# Designing an antibody Fv against a bacterial XRE family transcriptional regulator

The target was a bacterial XRE family transcriptional regulator, possibly a single domain of it: MRTAVPDLLPAKVKRTLAKLGADIALARRKRSLTTVMMAERLGVAKSTYLKVEKGDPSVGMGTYAMTFFVLGFDQALGEIVDPKRDDQGLLLDAERLPQRVRARRTLRAL

The starting antibody Fv was: VH: QVQLVQSGAEVKKPGSSVKVSCKVSGGDFQFDAINWVRQAPGQGLEWMGRILTIIGTTNYAQKFQGRVTITADESTSTAYMELSSLRSEDTAVYYCARRAEGGDRGIWGQGTMVTVSS VL: DIQMTQSPSSLSASVGDRVTITCQASQDIDDDVNWYQHKPGKAPNLLISDASTLLTGVPSRFSGSGSGTHFTFTISSLQPEDIATYYCQHYDPGSPSTFGQGTKLEIK

Modelled complex:
Amino acid sequence: MRTAVPDLLPAKVKRTLAKLGADIALARRKRSLTTVMMAERLGVAKSTYLKVEKGDPSVGMGTYAMTFFVLGFDQALGEIVDPKRDDQGLLLDAERLPQRVRARRTLRAL
Amino acid sequence: QVQLVQSGAEVKKPGSSVKVSCKVSGGDFQFDAINWVRQAPGQGLEWMGRILTIIGTTNYAQKFQGRVTITADESTSTAYMELSSLRSEDTAVYYCARRAEGGDRGIWGQGTMVTVSS
Amino acid sequence: DIQMTQSPSSLSASVGDRVTITCQASQDIDDDVNWYQHKPGKAPNLLISDASTLLTGVPSRFSGSGSGTHFTFTISSLQPEDIATYYCQHYDPGSPSTFGQGTKLEIK
Repeated sequence: MRTAVPDLLPAKVKRTLAKLGADIALARRKRSLTTVMMAERLGVAKSTYLKVEKGDPSVGMGTYAMTFFVLGFDQALGEIVDPKRDDQGLLLDAERLPQRVRARRTLRAL
Repeated sequence: QVQLVQSGAEVKKPGSSVKVSCKVSGGDFQFDAINWVRQAPGQGLEWMGRILTIIGTTNYAQKFQGRVTITADESTSTAYMELSSLRSEDTAVYYCARRAEGGDRGIWGQGTMVTVSS
Repeated sequence: DIQMTQSPSSLSASVGDRVTITCQASQDIDDDVNWYQHKPGKAPNLLISDASTLLTGVPSRFSGSGSGTHFTFTISSLQPEDIATYYCQHYDPGSPSTFGQGTKLEIK
């Protein structure tokens, strides 16, 4: 049947990854690093690193994480789904609270 | 101001080993690619191997596989190249090298002469 | 390991001449080629990376081209200070590297 080679990702996800790749390239250039130097620091082939700068979803998350580490963005990566700032997660926890316990943060999503 | 400073010249007997050090001053050793290159008298440049210090990955030229070991010590910012089972044809100047931070030109150590003689 | 076959092995030319050195890879290596200049008593000097990218501070008379298996290094107008041995190198961080045999360049 239909072997859709293309577009298994939503267009918005593709755009987000393409923007991330472009921002990585800019951050690299601002630090005066060549693509070969990035590949050296990541321990990958240059062609693999070039896919990162295109936002290629086939590159493993580990390689993106290492890229953030090399560029100094590894702490930001660790905070993306920080449970203390996940308002929906806090709301879901409050829906399962015992009768006598109230979340420190007031919930309003009803 | 990255500099690569190598250990001094050595005279070795056939069958022994040599370990050459390469201290990196300046820059960020954690993210280095340290390559080792030698040149025997009257010969061209010969790539021996490389360590990528971030995860300790090594690549060796097939010619040296089994005789060369490249290591790095992050606490002293020093890379090492050890060549075992030395022969007279291993007489050469041995260099360590990396790319310059802030540019893409290479930075080379001063070279270490290793002489293998009986 | 990839083999890099460099030619000629030596070359004599006059000041102002165009000089061309070639390098053949044993397999497709995309543009993963460096060109080095090596003068006696000095460290090798990287001139060109990624087959054609001229490094900062390298005079514009130097250039490189090619991809795949065939690569060319050119000095557009030879100068006296260009006396050196020149090397191509296959270089990709994910794999072993290889130098060509070198080309000794002399002024006639």

The site centred on a target helix carrying Val36, Met37, Glu40 and Arg41, and the stretch from Gly43 to Lys46 that followed it. Nearby, target Met66, Phe69 and Val70 formed a hydrophobic patch. The heavy chain covered that patch and much of the helix, while the light chain met the helix and placed three aspartates around target Lys46.

All structures and binding outcomes here came from computation, and none was measured. Numbering is sequential along each chain rather than by an antibody scheme.

## Heavy L52T

Heavy Leu52, in CDR-H2, rested against target Glu40 and Gly43. The L52T variant showed essentially unchanged predicted binding and was not kept.

Threonine hydrogen-bonded to the backbone of target Glu40 and touched Arg41 and Gly43, while light Tyr91 lost contact with target Val36. Gains and losses may have cancelled.

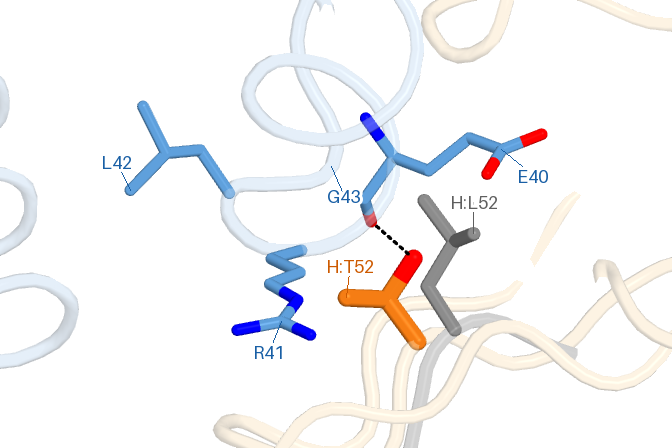
Heavy L52T beside target Glu40, Arg41 and Gly43, with the old side chain gray, the new one orange and target residues blue. In every panel, a dashed line is a polar contact in that particular model; only those that persist from model to model count as bonds in the text.

## Heavy F31W and light P93I

Heavy Phe31 lay against target Arg41, Phe69 and Val70, and light Pro93 against target Val36, Ala39 and Glu40. With both changes, predicted binding weakened sharply.

No reliable complex emerged. The larger side chains may have crowded the interface, but neither could be blamed alone.

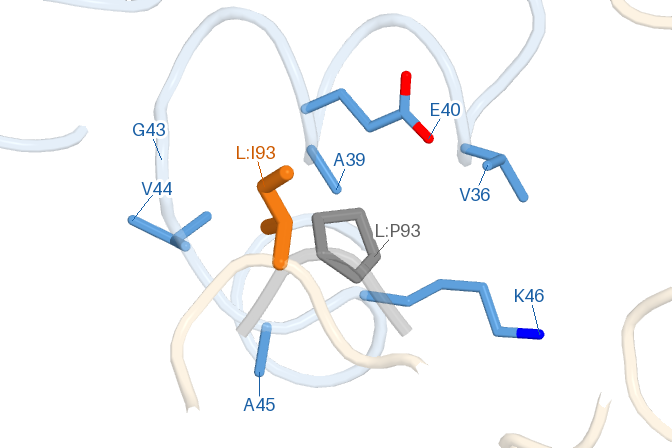
Light P93I with target Val36, Ala39, Glu40 and Gly43 through Lys46.

## Heavy L52I/I54F/D104Y and light D31Y

Heavy Leu52 contacted target Glu40 and Gly43, heavy Ile54 met target Met66 and Phe69, and heavy Asp104 touched target Thr34. Light Asp31 formed a salt bridge with target Lys46. On this prediction, the four changes would make binding much weaker.

The Fv could not be placed with confidence. Three new aromatic rings may have been more than the surface could accommodate.

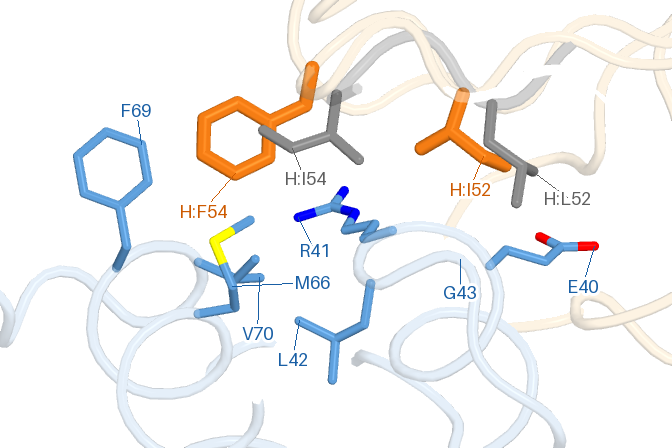
Heavy L52I/I54F near target Glu40, Gly43, Met66 and Phe69.

## Heavy L52A/E101Q/G102S and light D31S

Besides trimming heavy Leu52 next to target Glu40, this variant replaced two salt-bridging residues: heavy Glu101, paired with target Arg41, and light Asp31, paired with target Lys46. Heavy Gly102 only grazed target Ser32. Here the changes kept predicted binding about steady, and the starting design remained the current lead.

Both bridges disappeared, but heavy Gln101 settled against target Met37 and light Gly94 gained a backbone hydrogen bond to target Val44. Neither bridge seemed indispensable in this combination.

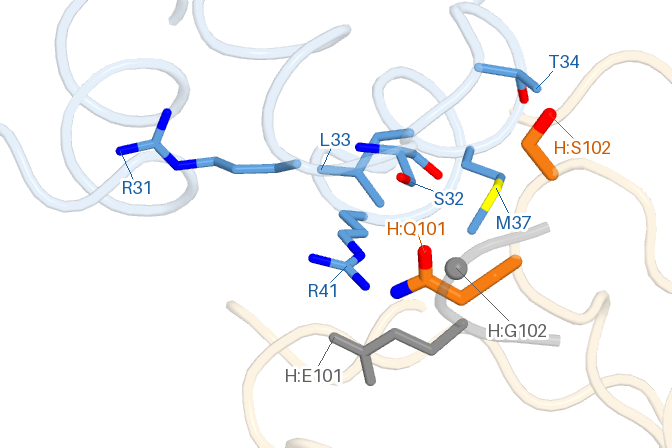
Heavy E101Q/G102S with target Ser32, Thr34, Met37 and Arg41.

## Heavy L52F and light D50Q/D92K/G94A

Heavy Leu52 sat on target Glu40 and Gly43, and light Asp50 paired with target Lys46. Light Asp92 touched target Ala45 and hydrogen-bonded to the Lys46 backbone, while light Gly94 brushed target Val44 and Ala45. Predicted affinity following these changes turned out far lower.

There was no dependable structure to inspect. Removing two acids and adding a lysine near target Lys46 was plausibly unfavorable, as was the added bulk.

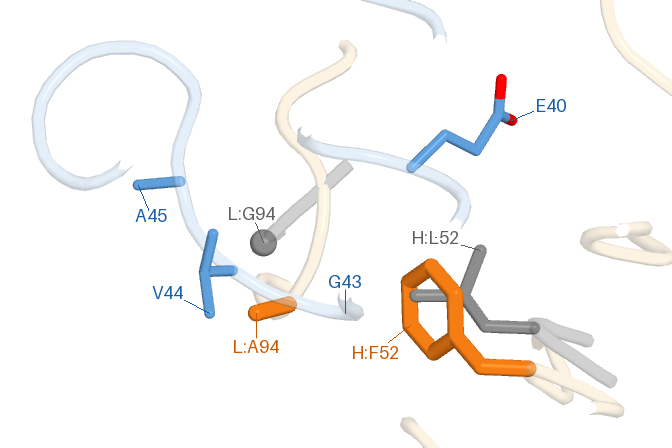
Heavy L52F and light G94A around target Glu40, Gly43, Val44 and Ala45.

## Heavy L52I/G102N/G103R and light D32E

Heavy Leu52 contacted target Glu40 and Gly43. Heavy Gly102 and Gly103 skimmed target Ser32, the latter also Met37, and light Asp32 bridged to target Lys46. The variant showed reduced predicted binding.

Its placement on the target was uncertain, so contacts could not explain the loss.

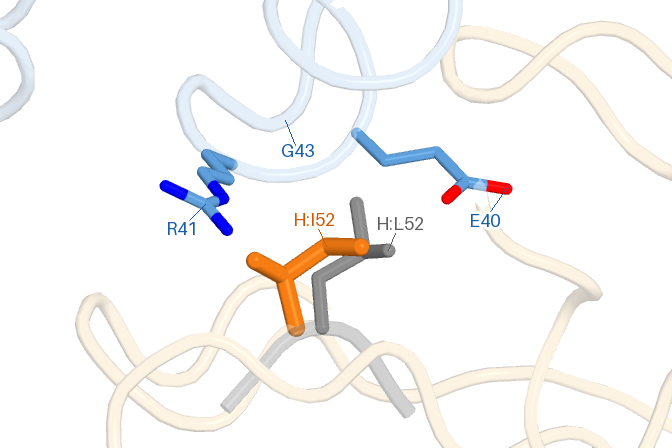
Heavy L52I next to target Glu40, Arg41 and Gly43.

## Heavy F31V

The ring of heavy Phe31, in CDR-H1, spanned target Arg41, Phe69 and Val70. With F31V, predicted binding held roughly steady, and the change was not carried forward.

Valine hardly reached target Arg41, but heavy Ile54 now touched that residue and heavy Asp32 formed a salt bridge with it, at the price of approaching target Glu40. These neighbors may have compensated for the missing ring.

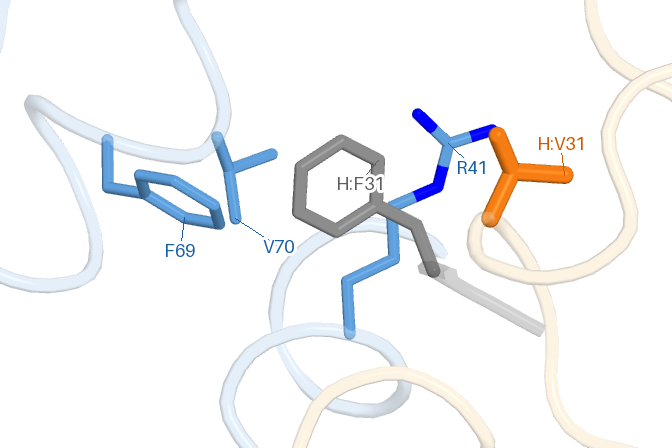
Heavy F31V facing target Arg41, Phe69 and Val70.

## Heavy D104G

Heavy Asp104, in CDR-H3, leaned on target Thr34. The prediction was that D104G would make binding stronger, and this variant became the current lead.

Glycine itself only brushed target Met37, but heavy Gly102 gained a backbone-to-backbone hydrogen bond with target Ser32. Removing the side chain probably let the loop settle more comfortably, since glycine allows backbone angles that other residues resist.

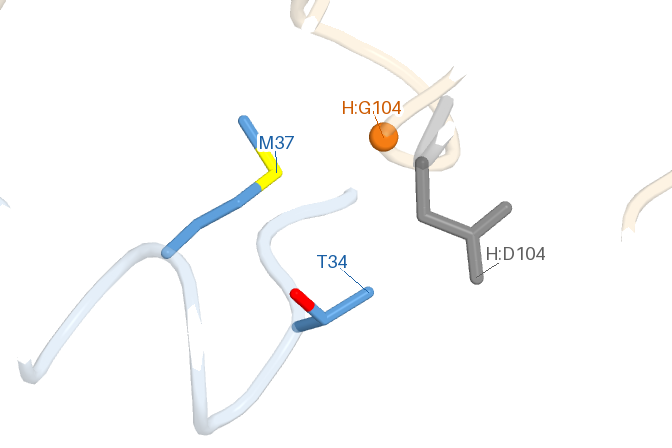
Heavy D104G near target Thr34 and Met37.

## Heavy L52T/T53V/I54L and light V33L

Heavy Leu52 met target Glu40 and Gly43, and heavy Ile54 met target Met66 and Phe69. Heavy Thr53 and light Val33 had no consistent target contact. Here the four changes raised predicted binding, and all entered the current lead.

Heavy Thr52 touched target Gly43, and heavy Leu54 kept both hydrophobic partners. Heavy Arg99 gained contact with target Glu40 and light Gly94 bonded to the backbone of target Val44, although the bond from heavy Gly102 to target Ser32 was lost. L52T alone had been neutral, so the gain probably depended on the other changes or on the new background.

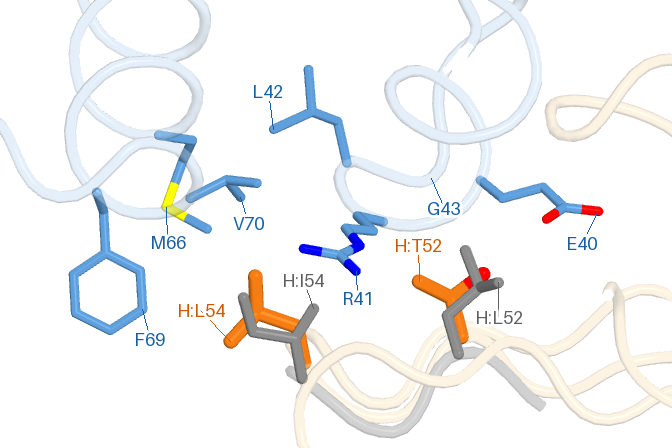
Heavy L52T/I54L with target Glu40, Gly43, Met66 and Phe69.

## Heavy G103D/G106L

In CDR-H3, heavy Gly103 lightly touched target Ser32 and Met37, while heavy Gly106 made no lasting contact. Computed affinity following G103D/G106L turned out higher, making this the current lead.

The aspartate only grazed target Thr34, and the leucine found no steady partner on the target. Elsewhere, heavy Thr52 gained a hydrogen bond to the target Glu40 backbone and contact with Arg41. Less favorably, heavy Arg98 sat near the like charge of target Arg41, and light Pro93 left target Val36. The benefit was probably indirect, perhaps through loop shape, and could not be assigned to either change.

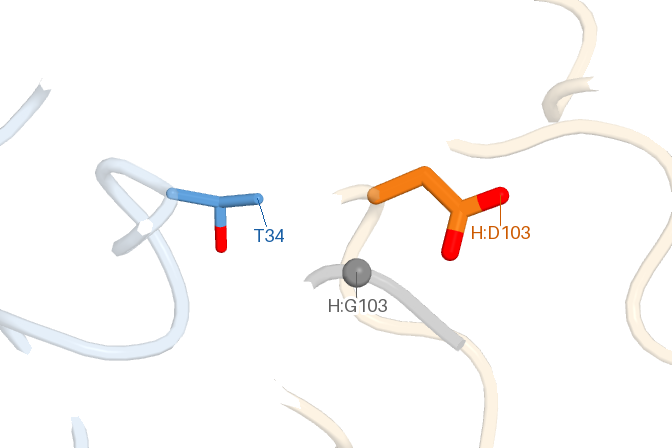
Heavy G103D beside target Thr34.

## Light D31Q/D92I

Light Asp31 paired with the charge of target Lys46, while light Asp92 hydrogen-bonded to its backbone and touched target Ala45. The D31Q/D92I variant showed reduced binding in the prediction and was dropped.

Isoleucine kept the Ala45 contact, but both links to Lys46 vanished, as did the bond from heavy Thr52 to target Glu40. A new backbone bond between light Pro93 and target Ala45 apparently did not make up for them.

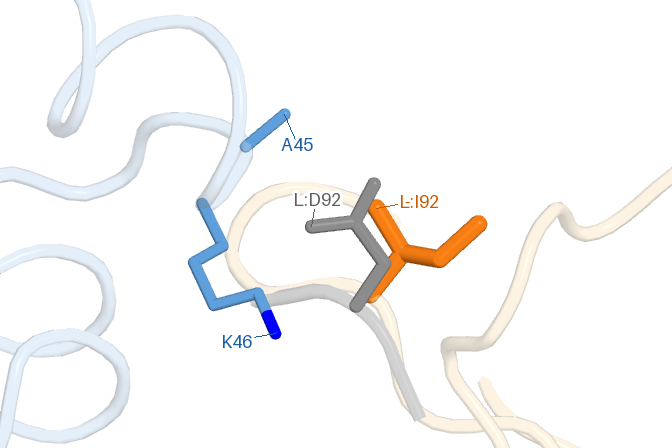
Light D92I with target Ala45 and Lys46.

## Heavy A100S

Heavy Ala100 made only glancing contact with target Met37. With A100S, modelled binding weakened, so alanine stayed.

Serine made the same faint contact and nothing else shifted, leaving the result unexplained.

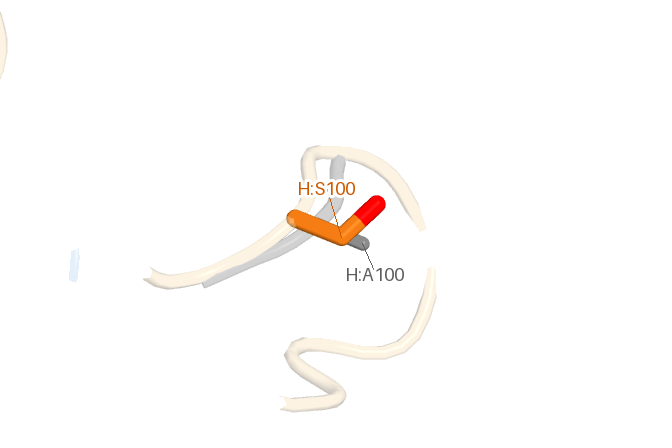
Heavy A100S, with no target residue close enough to be drawn.

## Heavy F31H/R99E/G102R and light D50P

In the current lead, heavy Phe31 covered target Arg41, Phe69 and Val70. Heavy Arg99 lay along target Val36 and Met37 and formed a salt bridge with Glu40. Heavy Gly102 again had its backbone bond to target Ser32, and light Asp50 paired with target Lys46. On this prediction, replacing all four would make binding far weaker.

No credible binding arrangement was found. Reversing the charge that faced target Glu40 was one likely cause among several.

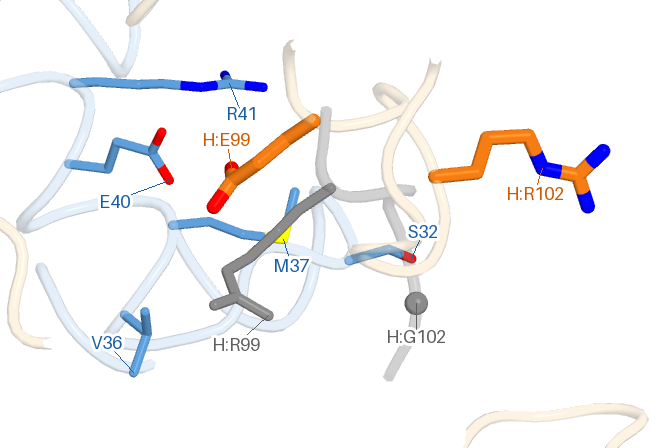
Heavy R99E/G102R among target Ser32, Val36, Met37 and Glu40.

## Light D31M

Light Asp31 was one of three aspartates bridging to target Lys46. Here D31M kept computed binding about level, and the current lead stood.

Methionine made no steady target contact. The lost bridge appeared dispensable, probably because light Asp32 and Asp50 still served the lysine. This also pointed to D92I as the likelier problem in light D31Q/D92I.

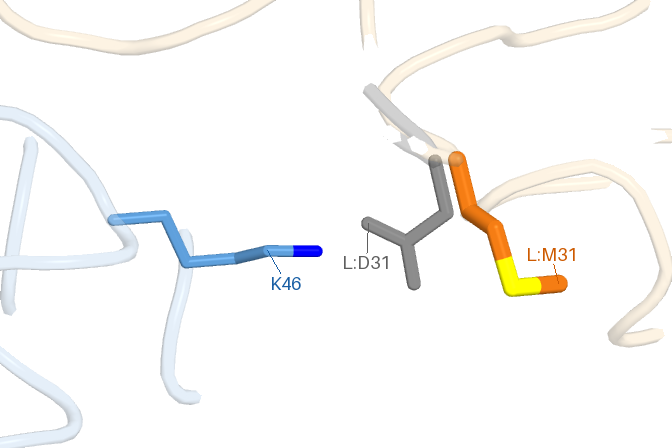
Light D31M near target Lys46.

## Heavy V53L/L54F/R99E/D103G

Heavy Leu54 touched target Met66 and Phe69, and heavy Arg99 engaged target Val36, Met37 and Glu40. Heavy Asp103 skimmed target Thr34, while heavy Val53 had no regular contact. Predicted affinity after these changes turned out much lower.

Heavy Phe54 reached more of the hydrophobic surface, adding target Leu42 and Val70. Heavy Glu99, however, put a negative charge beside target Glu40. Turning a salt bridge into a repulsion was the most plausible cause, though it was not tested alone.

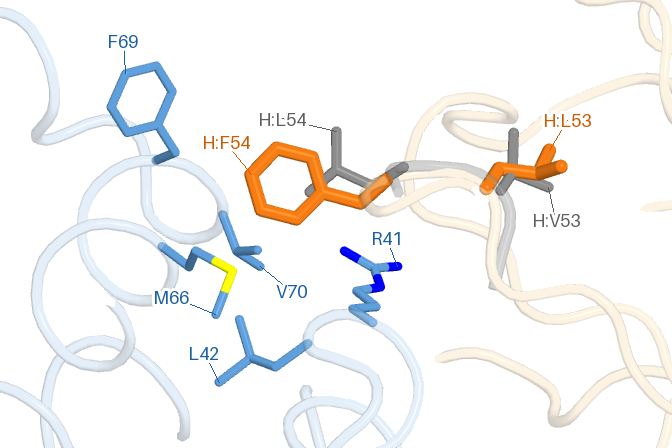
Heavy V53L/L54F with target Leu42, Met66, Phe69 and Val70.

## Heavy A100S and light P93A

Heavy Ala100 grazed target Met37, and light Pro93 rested on target Ala39 and Glu40. The variant showed about the same predicted binding and was not adopted.

Both new residues kept those contacts, though light Gly94 lost its bond to target Val44. Since A100S alone had been unfavorable, P93A may have offset it, but the contacts did not show how.

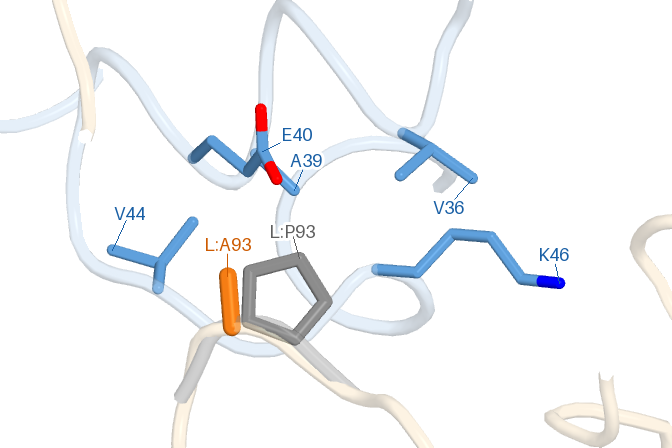
Light P93A near target Val36, Ala39, Glu40 and Val44.

## Heavy I55F/R99I

Heavy Ile55 brushed target Leu42, Gly43 and Met66, while heavy Arg99 lay across target Val36 and Met37 and paired with Glu40. With I55F/R99I, predicted binding weakened greatly.

Heavy Ile99 still touched target Met37 and Glu40 but lost Val36 and the salt bridge. Heavy Phe55 pressed against target Leu42 and Met66, while heavy Leu54 lost its own Met66 contact. The missing arginine was again a suspect, although the new ring may also have displaced its neighbor.

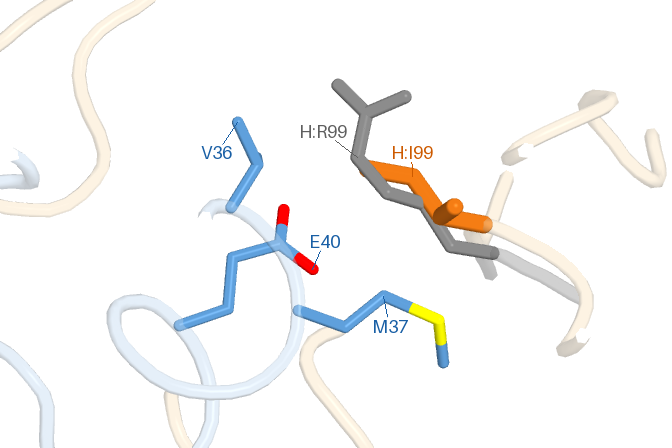
Heavy R99I against target Val36, Met37 and Glu40.

## Heavy G102D and light D31S/D92L/P93A

Heavy Gly102 bonded to the backbone of target Ser32. Light Asp31 and Asp92 held the side chain and backbone of target Lys46, respectively, and light Pro93 touched target Ala39 and Glu40. Here the changes lowered predicted binding steeply.

Those links to Ser32 and Lys46 all disappeared, along with the bond from heavy Thr52 to target Glu40. Light D31S and P93A had each appeared in neutral variants, so heavy G102D and light D92L were the likelier causes.

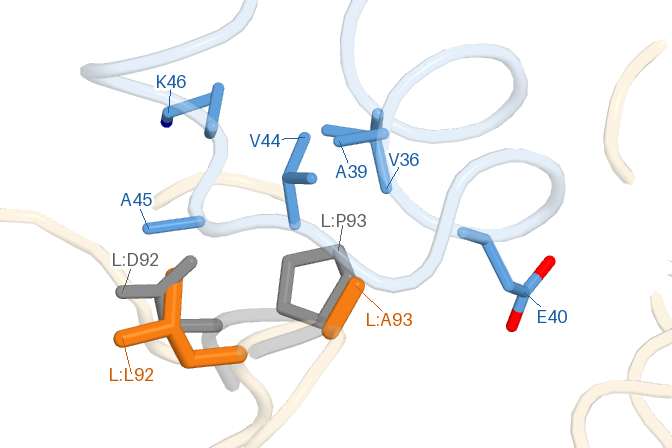
Light D92L/P93A with target Ala39, Glu40, Ala45 and Lys46.

## The final design

The best design overall carried heavy L52T/T53V/I54L/G103D/D104G/G106L and light V33L: VH: QVQLVQSGAEVKKPGSSVKVSCKVSGGDFQFDAINWVRQAPGQGLEWMGRITVLIGTTNYAQKFQGRVTITADESTSTAYMELSSLRSEDTAVYYCARRAEGDGRLIWGQGTMVTVSS VL: DIQMTQSPSSLSASVGDRVTITCQASQDIDDDLNWYQHKPGKAPNLLISDASTLLTGVPSRFSGSGSGTHFTFTISSLQPEDIATYYCQHYDPGSPSTFGQGTKLEIK

It was predicted to bind far better than the start, with a confidently modelled interface.

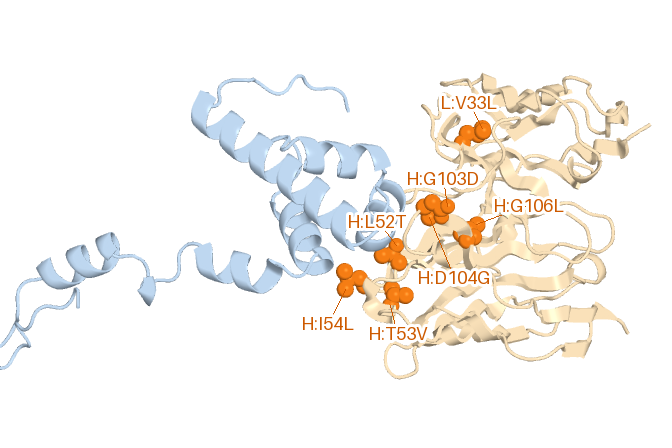
The whole final complex, with the target pale blue, the binder pale orange and side chains that differ from the start as orange spheres.

## What this target wants from a binder

Along the target helix, the predictions favored arginine at heavy 99, long enough to lie over target Val36 and Met37 and positively charged to pair with Glu40. Light Tyr91 and heavy Thr52 added hydrogen bonds to that same glutamate. Around target Lys46, the favored designs kept light Asp32 and Asp50 for salt bridges and light Asp92 for a bond to the backbone, although none of these was changed alone. Light Asp31 was expendable.

On the hydrophobic patch, the predictions favored an aliphatic side chain such as leucine at heavy 54. Heavy Phe31 also covered the patch, but valine was tolerated there. Small residues suited the places where the backbones met: heavy Gly102 and light Gly94 bonded to target Ser32 and Val44, and glycine at heavy 104 was the only single change to improve predicted binding.

The predictions argued against an acid at heavy 99, a hydrophobic or basic residue at light 92, and new or larger aromatic rings at heavy 31, 52, 54 or 55. Each of these warnings came from variants with several changes. Overall, the favored route kept the polar contacts to target Glu40 and Lys46 and adjusted the loops around them, often at positions that scarcely touched the target.